The target is a PadR N-terminal domain-containing transcription regulator from Pyrodictiaceae.

Target sequence: MASQALEMRARYMVLLLLAEGPKTGYELIKRIRSALGEVGAAASPGTVYPVLRSLEEEGFIEASEEPHGARQRKVYRITRRGLEQLLRMVNRGLHVIEAAIRLHIDAARGLARVEPGGELRPLLEETVERLERIEELTESLIEALRGILAAVPTA

Starting minibinder: SEVEIVVELAEGDNIDDFEEAMDAILDFLEENHEKFSDEQLKLINEKFDEAFDKDPSSKEFRETAEALFEELKKVE

Predicted starting complex, target first:
Amino acid sequence: MASQALEMRARYMVLLLLAEGPKTGYELIKRIRSALGEVGAAASPGTVYPVLRSLEEEGFIEASEEPHGARQRKVYRITRRGLEQLLRMVNRGLHVIEAAIRLHIDAARGLARVEPGGELRPLLEETVERLERIEELTESLIEALRGILAAVPTA
Amino acid sequence: SEVEIVVELAEGDNIDDFEEAMDAILDFLEENHEKFSDEQLKLINEKFDEAFDKDPSSKEFRETAEALFEELKKVE
């Protein structure tokens, strides 16, 4: 149960990071640990490498040997099938986020009805500022995806 | 040969040598994981986590890297 949830998170993160470009196993572990803070603390060879083997077996990623200094190093990259899987996972995640936002809207309407005191102003201002930053990031993501759509055939 | 690379990189003290050492350790573990017991793999993961949190120029890093090397030497 907990192991499966951790595996699903790691699969998602690996595909996201490899969509950015090819990476070594060490680079993947480093990026997951830094990107998720305490949640990413579970990223280790023991958690990430079984995921890499599974994704490779399923054809979502592939590995190649590349020269680096005195040795060959193993570099992973996402495949076309992996990108398709990633987009399905992104869409599922966005459905969850949308539902959460709807619940937050309902809560905000409830708060307005109870007329909150002035002591809540700093928290409300912080919340609005964070939502404005999220809005900006969302617009950037939409722009990027629209750029991709413009390059995809309409058939 | 990868054990020799890890030893050479562990003797370095810059960030590029550290990342090369980690790459070499992880590649070796991936290629040879079935040669280790579950208990050995758990210990290696713990040593890797300890090394990852260390400053590469520190004494603690060298001690942790030496411990990783000793576990790797157990594979024939």
């Amino acid at each position: 149960m907990a192991s499966q949830a951790l595996e699903m998170r790691a699969r998602y993160m690996v595909l996201l990071l490899l969509a950015e470009g090819p990476k070594t196993g060490y680079e993947l572990i480093k990026r997951i640990r830094s990107a998720l803070g305490e949640v990413g603390a579970a990223a280790s060879p023991g958690t990430v490498y079984p995921v890499l083997r599974s994704l490779e077996e399923e054809g979502f990623i592939e590995a190649s040997e590349e020269p680096h200094g005195a040795r060959q190093r193993k570099v992973y990259r996402i495949t076309r099938r992996g990108l398709e899987q990633l987009l399905r996972m992104v869409n599922r995640g966005l459905h969850v986020i949308e539902a959460a936002i709807r619940l937050h809207i309902d809560a905000a309407r409830g708060l307005a009805r109870v007329e909150p005191g002035g002591e809540l102003r700093p928290l409300l201002e912080e919340t609005v500022e964070r939502l404005e930053r999220i809005e900006e990031l969302t617009e950037s993501l939409i722009e990027a995806l629209r750029g991709i759509l413009a390059a995809v055939p309409t058939a | 040969s990868e054990v020799e690379i890890v030893v050479e990189l562990a003797e370095g003290d810059n960030i590029d040598d550290f990342e090369e050492a980690m790459d070499a350790i992880l590649d070796f573990l991936e290629e040879n994981h079935e040669k280790f017991s579950d208990e050995q793999l758990k210990l290696i993961n713990e040593k890797f986590d300890e090394a990852f949190d260390k400053d590469p120029s520190s004494k603690e890093f060298r001690e942790t890297a030496e411990a990783l090397f000793e576990e790797l030497k157990k594979v024939e």

All structures and binding effects here are computed estimates, and confirming them would take experiments.

## Phe48Asn and Phe52Met

In the binder's third helix, Phe48 rests on target Pro45, and Phe52 on target Tyr26, Lys30 and Arg33. How would Phe48Asn with Phe52Met change the interaction?

Prediction: It likely wouldn't, so the starting sequence remains the working design. Asn48 still meets Pro45, and Met52 trades Lys30 for target Ile29. Neither ring seems essential here.

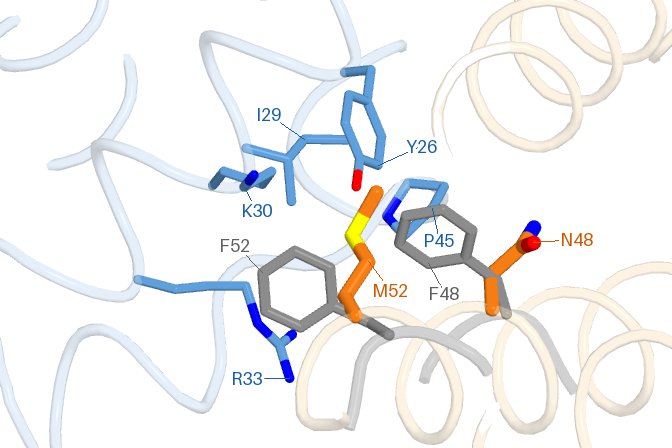
Phe48Asn and Phe52Met by target Tyr26, Ile29, Lys30, Arg33 and Pro45, with old side chains gray, new ones orange and target residues blue. Each close-up shows one of several predicted models, with close polar atoms joined by dashes; the discussion ignores those that don't recur across predictions.

## Gly12Ser

Binder Gly12 sits in a loop with no lasting target contact. Is Gly12Ser a help, a hindrance or neither?

Prediction: Neither, really. Serine also stays clear of the target, and the working design keeps glycine.

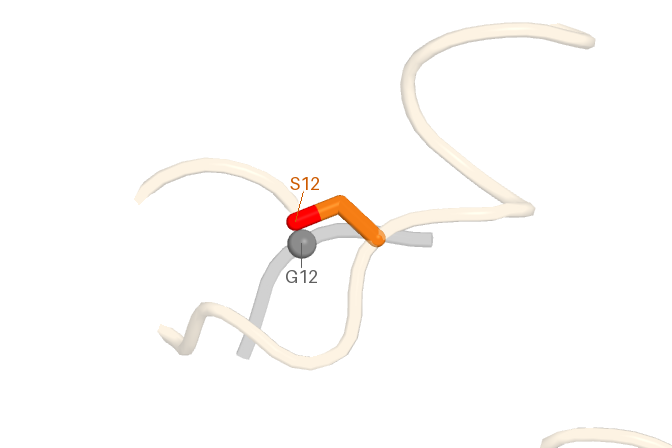
Gly12Ser, with no target residue near enough to draw.

## Asn45Phe and Ala51Leu

In the binder's third helix, Asn45 hydrogen-bonds to the backbone of target Gly46, while Ala51 is off the interface. Do Asn45Phe and Ala51Leu leave binding intact?

Prediction: Yes, and they improve it, so both join the working design. Phe45 lies against target Pro45, Gly46 and Tyr49, while Leu51 makes no steady contact. Covering that largely nonpolar patch may be worth more than the hydrogen bond, though the two replacements' effects cannot be separated.

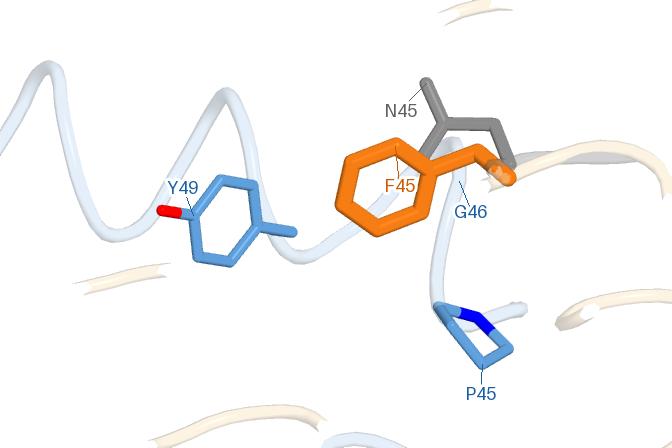
Asn45Phe by target Pro45, Gly46 and Tyr49, with the old binder laid onto the new pose.

## His33Pro and Phe48Ile

Binder His33, in the second helix, leans on target Tyr49 and Arg53, and binder Phe48 on target Pro45. What would His33Pro with Phe48Ile do to the interaction?

Prediction: They would weaken it, and neither is kept. Ile48 still reaches Pro45, but Pro33 loses Tyr49 and only grazes Arg53. Proline also tends to disrupt helices, making it the likelier cause, though this variant doesn't isolate it.

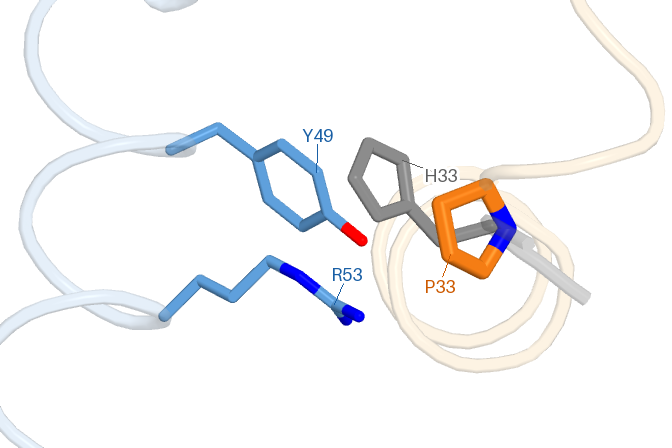
His33Pro by target Tyr49 and Arg53.

## Phe48Tyr

Phe48Tyr adds a hydroxyl to the binder ring resting on target Pro45. Does that help, hinder or do neither?

Prediction: It helps, and Tyr48 enters the working design. The ring stays on Pro45. Elsewhere, binder Glu20 and Asp23 gain salt bridges to target Arg71, while some other contacts drop away. The benefit may come from a shift in seating, since the hydroxyl has no evident partner.

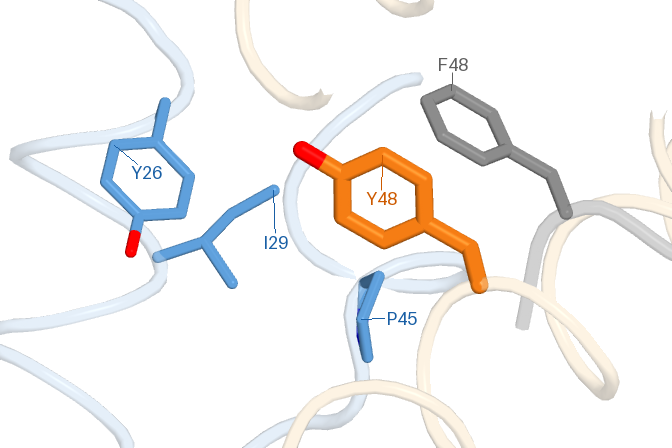
Phe48Tyr by target Tyr26, Ile29 and Pro45.

## Phe45Lys

Binder Phe45 covers target Pro45, Gly46 and Tyr49. Does binding survive Phe45Lys?

Prediction: It is badly impaired, and no reliable bound arrangement emerges. A flexible, charged chain is probably a poor cover for this patch, especially on a target face already rich in positive charge. Phe45 stays.

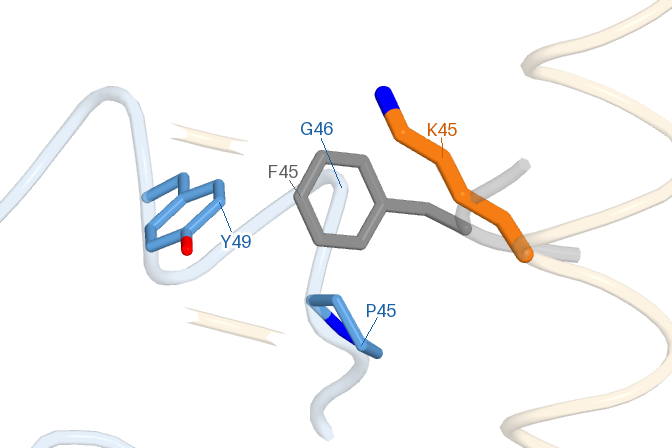
Phe45Lys by target Pro45, Gly46 and Tyr49.

## Phe52His

Binder Phe52 now nestles among target Tyr26, Ile29, Lys30 and Arg33. How would Phe52His affect the interaction?

Prediction: It would weaken it greatly, leaving the binder without a convincing placement. Histidine is aromatic but polar. Since methionine was tolerated in a paired replacement, the site seems to need hydrophobicity more than a ring. Phe52 is retained.

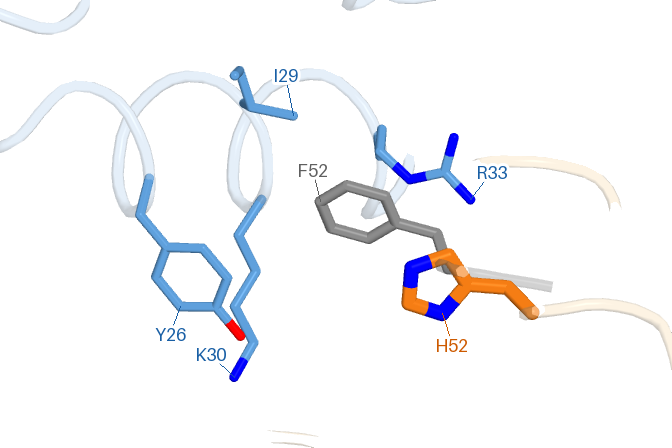
Phe52His by target Tyr26, Ile29, Lys30 and Arg33.

## Glu34Gln

Glu34, in the binder's second helix, just brushes target Arg53. What is the verdict on Glu34Gln?

Prediction: A major hindrance, so Glu34 stays. Gln34 makes no steady contact, and target Tyr49 loses its packing with binder Leu29 and its hydrogen bond with binder His33. The negative charge may help hold this end of the helix near Arg53, though so light a contact hardly explains so large an effect.

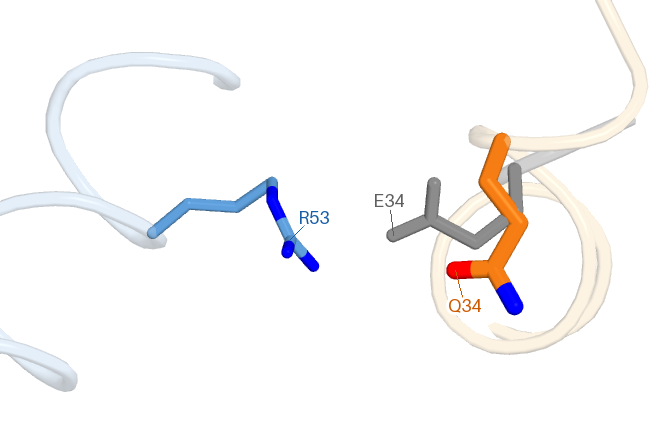
Glu34Gln by target Arg53.

## Glu20Lys and Leu26Ile

In the binder's second helix, Glu20 hydrogen-bonds to target His68 and forms a salt bridge with Arg71. Binder Leu26 fits against target Gly25, Tyr26 and Ile29. Is binding preserved with Glu20Lys and Leu26Ile?

Prediction: No, it suffers severely, with no dependable model of the complex, and both are dropped. Lysine could repel Arg71, and isoleucine's branch near the backbone could spoil the close fit. Either or both may be responsible.

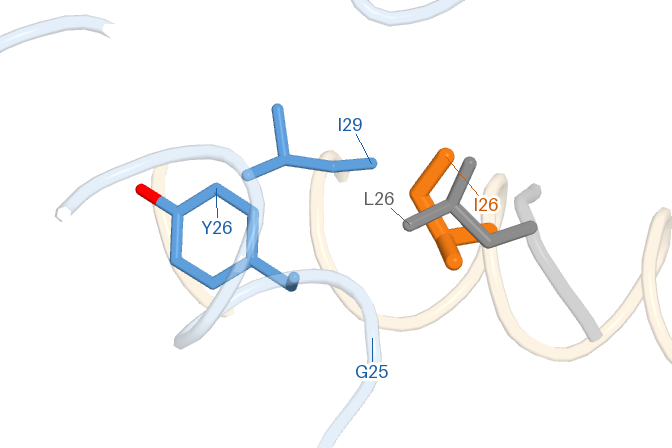
Leu26Ile by target Gly25, Tyr26 and Ile29.

## Ala24Asp

Ala24, also in the binder's second helix, touches target Arg71. How would Ala24Asp alter the interaction?

Prediction: It would weaken it, so alanine stays. Asp24 does form a salt bridge with Arg71, but binder Asp23 and Asp27 lose theirs. The new acid seems to compete for an arginine that already has good partners.

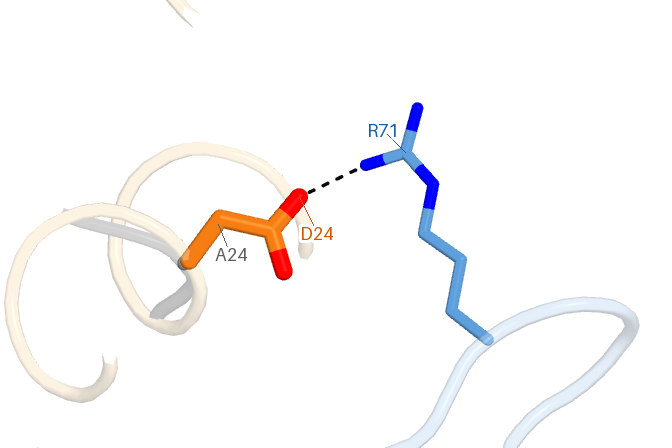
Ala24Asp by target Arg71.

## Ala10Phe

Ala10, in the binder's first helix, has no regular contact with the target. Is Ala10Phe useful, harmful or neither?

Prediction: Useful, and Phe10 joins the working design. It has no steady target contact either, and binder Ile5 slips off target Arg71. The contacts don't explain the gain, though better packing within the binder is one possibility.

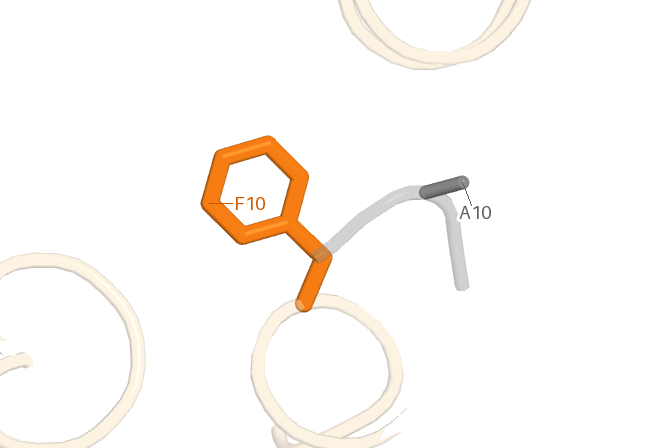
Ala10Phe, with the old binder laid onto the new pose and no target residue near enough to draw.

## Glu31Asp

Glu31, in the binder's second helix, makes no consistent target contact in the working design. Does Glu31Asp leave binding intact?

Prediction: Yes, essentially untouched. Asp31 forms a salt bridge with target Lys74 but also lies near target Glu65, so attraction and repulsion may cancel. Glu31 is kept.

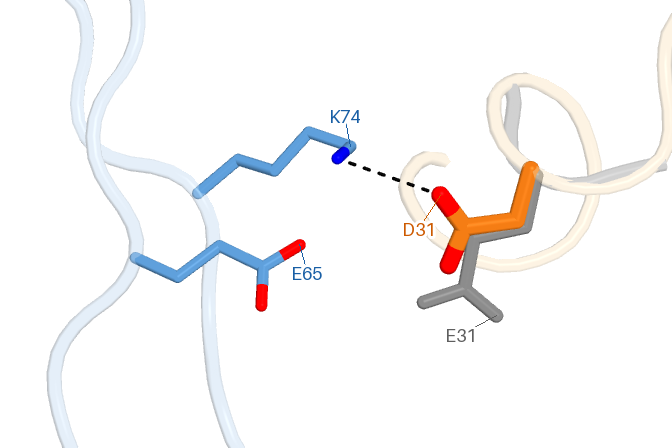
Glu31Asp by target Glu65 and Lys74.

## Glu20Asp

Binder Glu20 now rests on target His68 and pairs with target Arg71. What would shortening it, with Glu20Asp, do to the interaction?

Prediction: Probably nothing, and Glu20 remains. Asp20 gives up His68 but keeps the salt bridge and adds a backbone hydrogen bond to Arg71. Charge appears to matter more than length here.

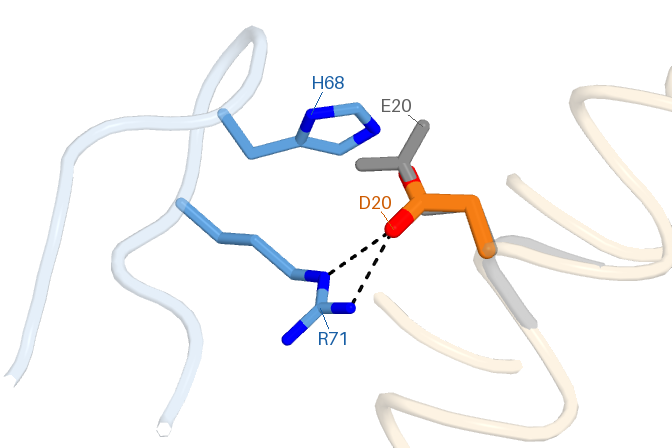
Glu20Asp by target His68 and Arg71.

## His33Phe

Binder His33 lies against target Tyr49 and Arg53 and hydrogen-bonds to the tyrosine. Does His33Phe help, hinder or do neither?

Prediction: It hinders greatly, so His33 stays. Phenylalanine touches both residues but cannot make the hydrogen bond, and binder Leu29 also loses its packing and backbone hydrogen bond with Tyr49. Histidine's polar ring may hold that tyrosine in position.

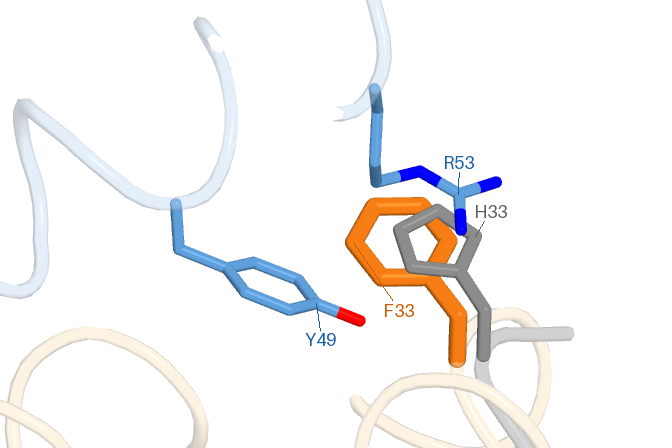
His33Phe by target Tyr49 and Arg53.

## Phe52Ile

Binder Phe52 currently contacts target Tyr26, Ile29 and Arg33. Does binding hold up with Phe52Ile?

Prediction: Yes, about as before, and the working design keeps Phe52. Isoleucine misses Ile29 but retains the other two, while binder Tyr48 now reaches target Tyr26. This again suggests that various nonpolar shapes can serve here.

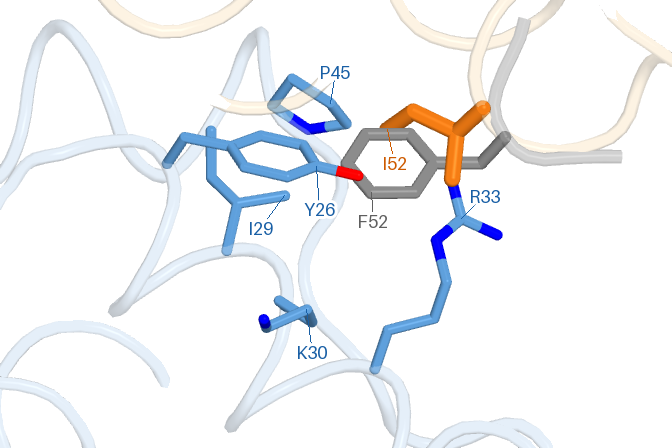
Phe52Ile by target Tyr26, Ile29, Lys30, Arg33 and Pro45.

## Ala24Glu

Ala24Glu puts a longer acid where the binder's alanine meets target Arg71. How would it change the interaction?

Prediction: It would weaken it, and Ala24 is retained. Like aspartate, Glu24 pairs with Arg71 while binder Asp23 and Asp27 lose their bridges. The extra reach apparently does not relieve the competition.

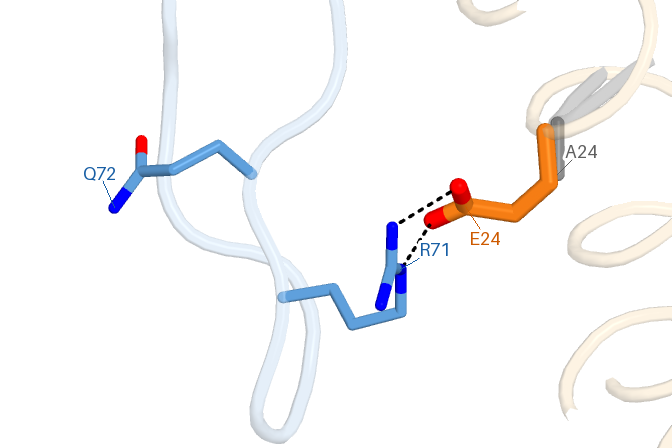
Ala24Glu by target Arg71 and Gln72.

## His33Lys

Binder His33 provides a hydrogen bond to target Tyr49 and packing against both Tyr49 and Arg53. Is His33Lys a help, a hindrance or neither?

Prediction: A hindrance, so histidine remains. Lys33 loses Tyr49 and brings a positive charge next to Arg53. Binder Glu30 picks up a hydrogen bond to Tyr49, but binder Leu29 loses its hold. Every replacement tried at position 33 disturbs contact with this tyrosine, a plausible common cause.

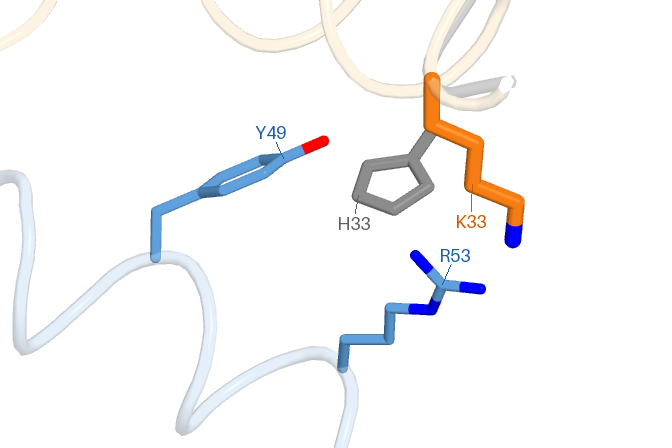
His33Lys by target Tyr49 and Arg53.

## What this target wants

The best design carries Ala10Phe, Asn45Phe, Phe48Tyr and Ala51Leu. It is predicted to bind far better than the starting sequence, with a confidently modelled interface.

Final sequence: SEVEIVVELFEGDNIDDFEEAMDAILDFLEENHEKFSDEQLKLIFEKYDELFDKDPSSKEFRETAEALFEELKKVE

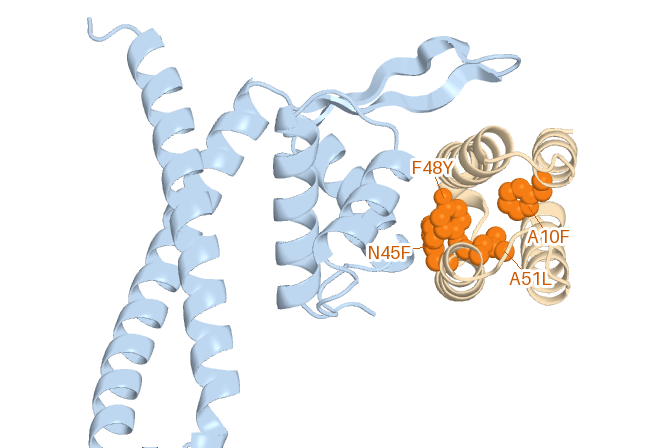
The whole final complex, with the target pale blue, the binder pale orange and side chains that differ from the start as orange spheres.

The predictions favor a hydrophobic center, carried by the binder's second and third helices. Binder Met22, Leu26 and Phe52 gather around target Tyr26, and position 52 accepts other nonpolar side chains. Binder Phe45 and Tyr48 cover target Pro45, with tyrosine preferred over phenylalanine at 48. Target Tyr49 is held by binder Leu29, Phe45 and the hydrogen-bonding ring of His33.

Around that center, the models favor acids facing the target's positive charges. Binder Glu20, Asp23 and Asp27 share target Arg71, binder Glu19 meets target Lys30, and binder Asp49 and Asp53 meet target Arg33. Binder Glu30 pairs with target Arg53 and Lys74, and binder Glu34 is worth keeping nearby. Away from the interface, binder Phe10 is favored for reasons that remain unclear.

On the binder, the predictions argue against lysine at 45, histidine at 52, glutamine at 34 and any of the replacements tried for His33, as well as Lys20 combined with Ile26. They also favor alanine at 24, where an added acid gains a salt bridge at its neighbors' expense.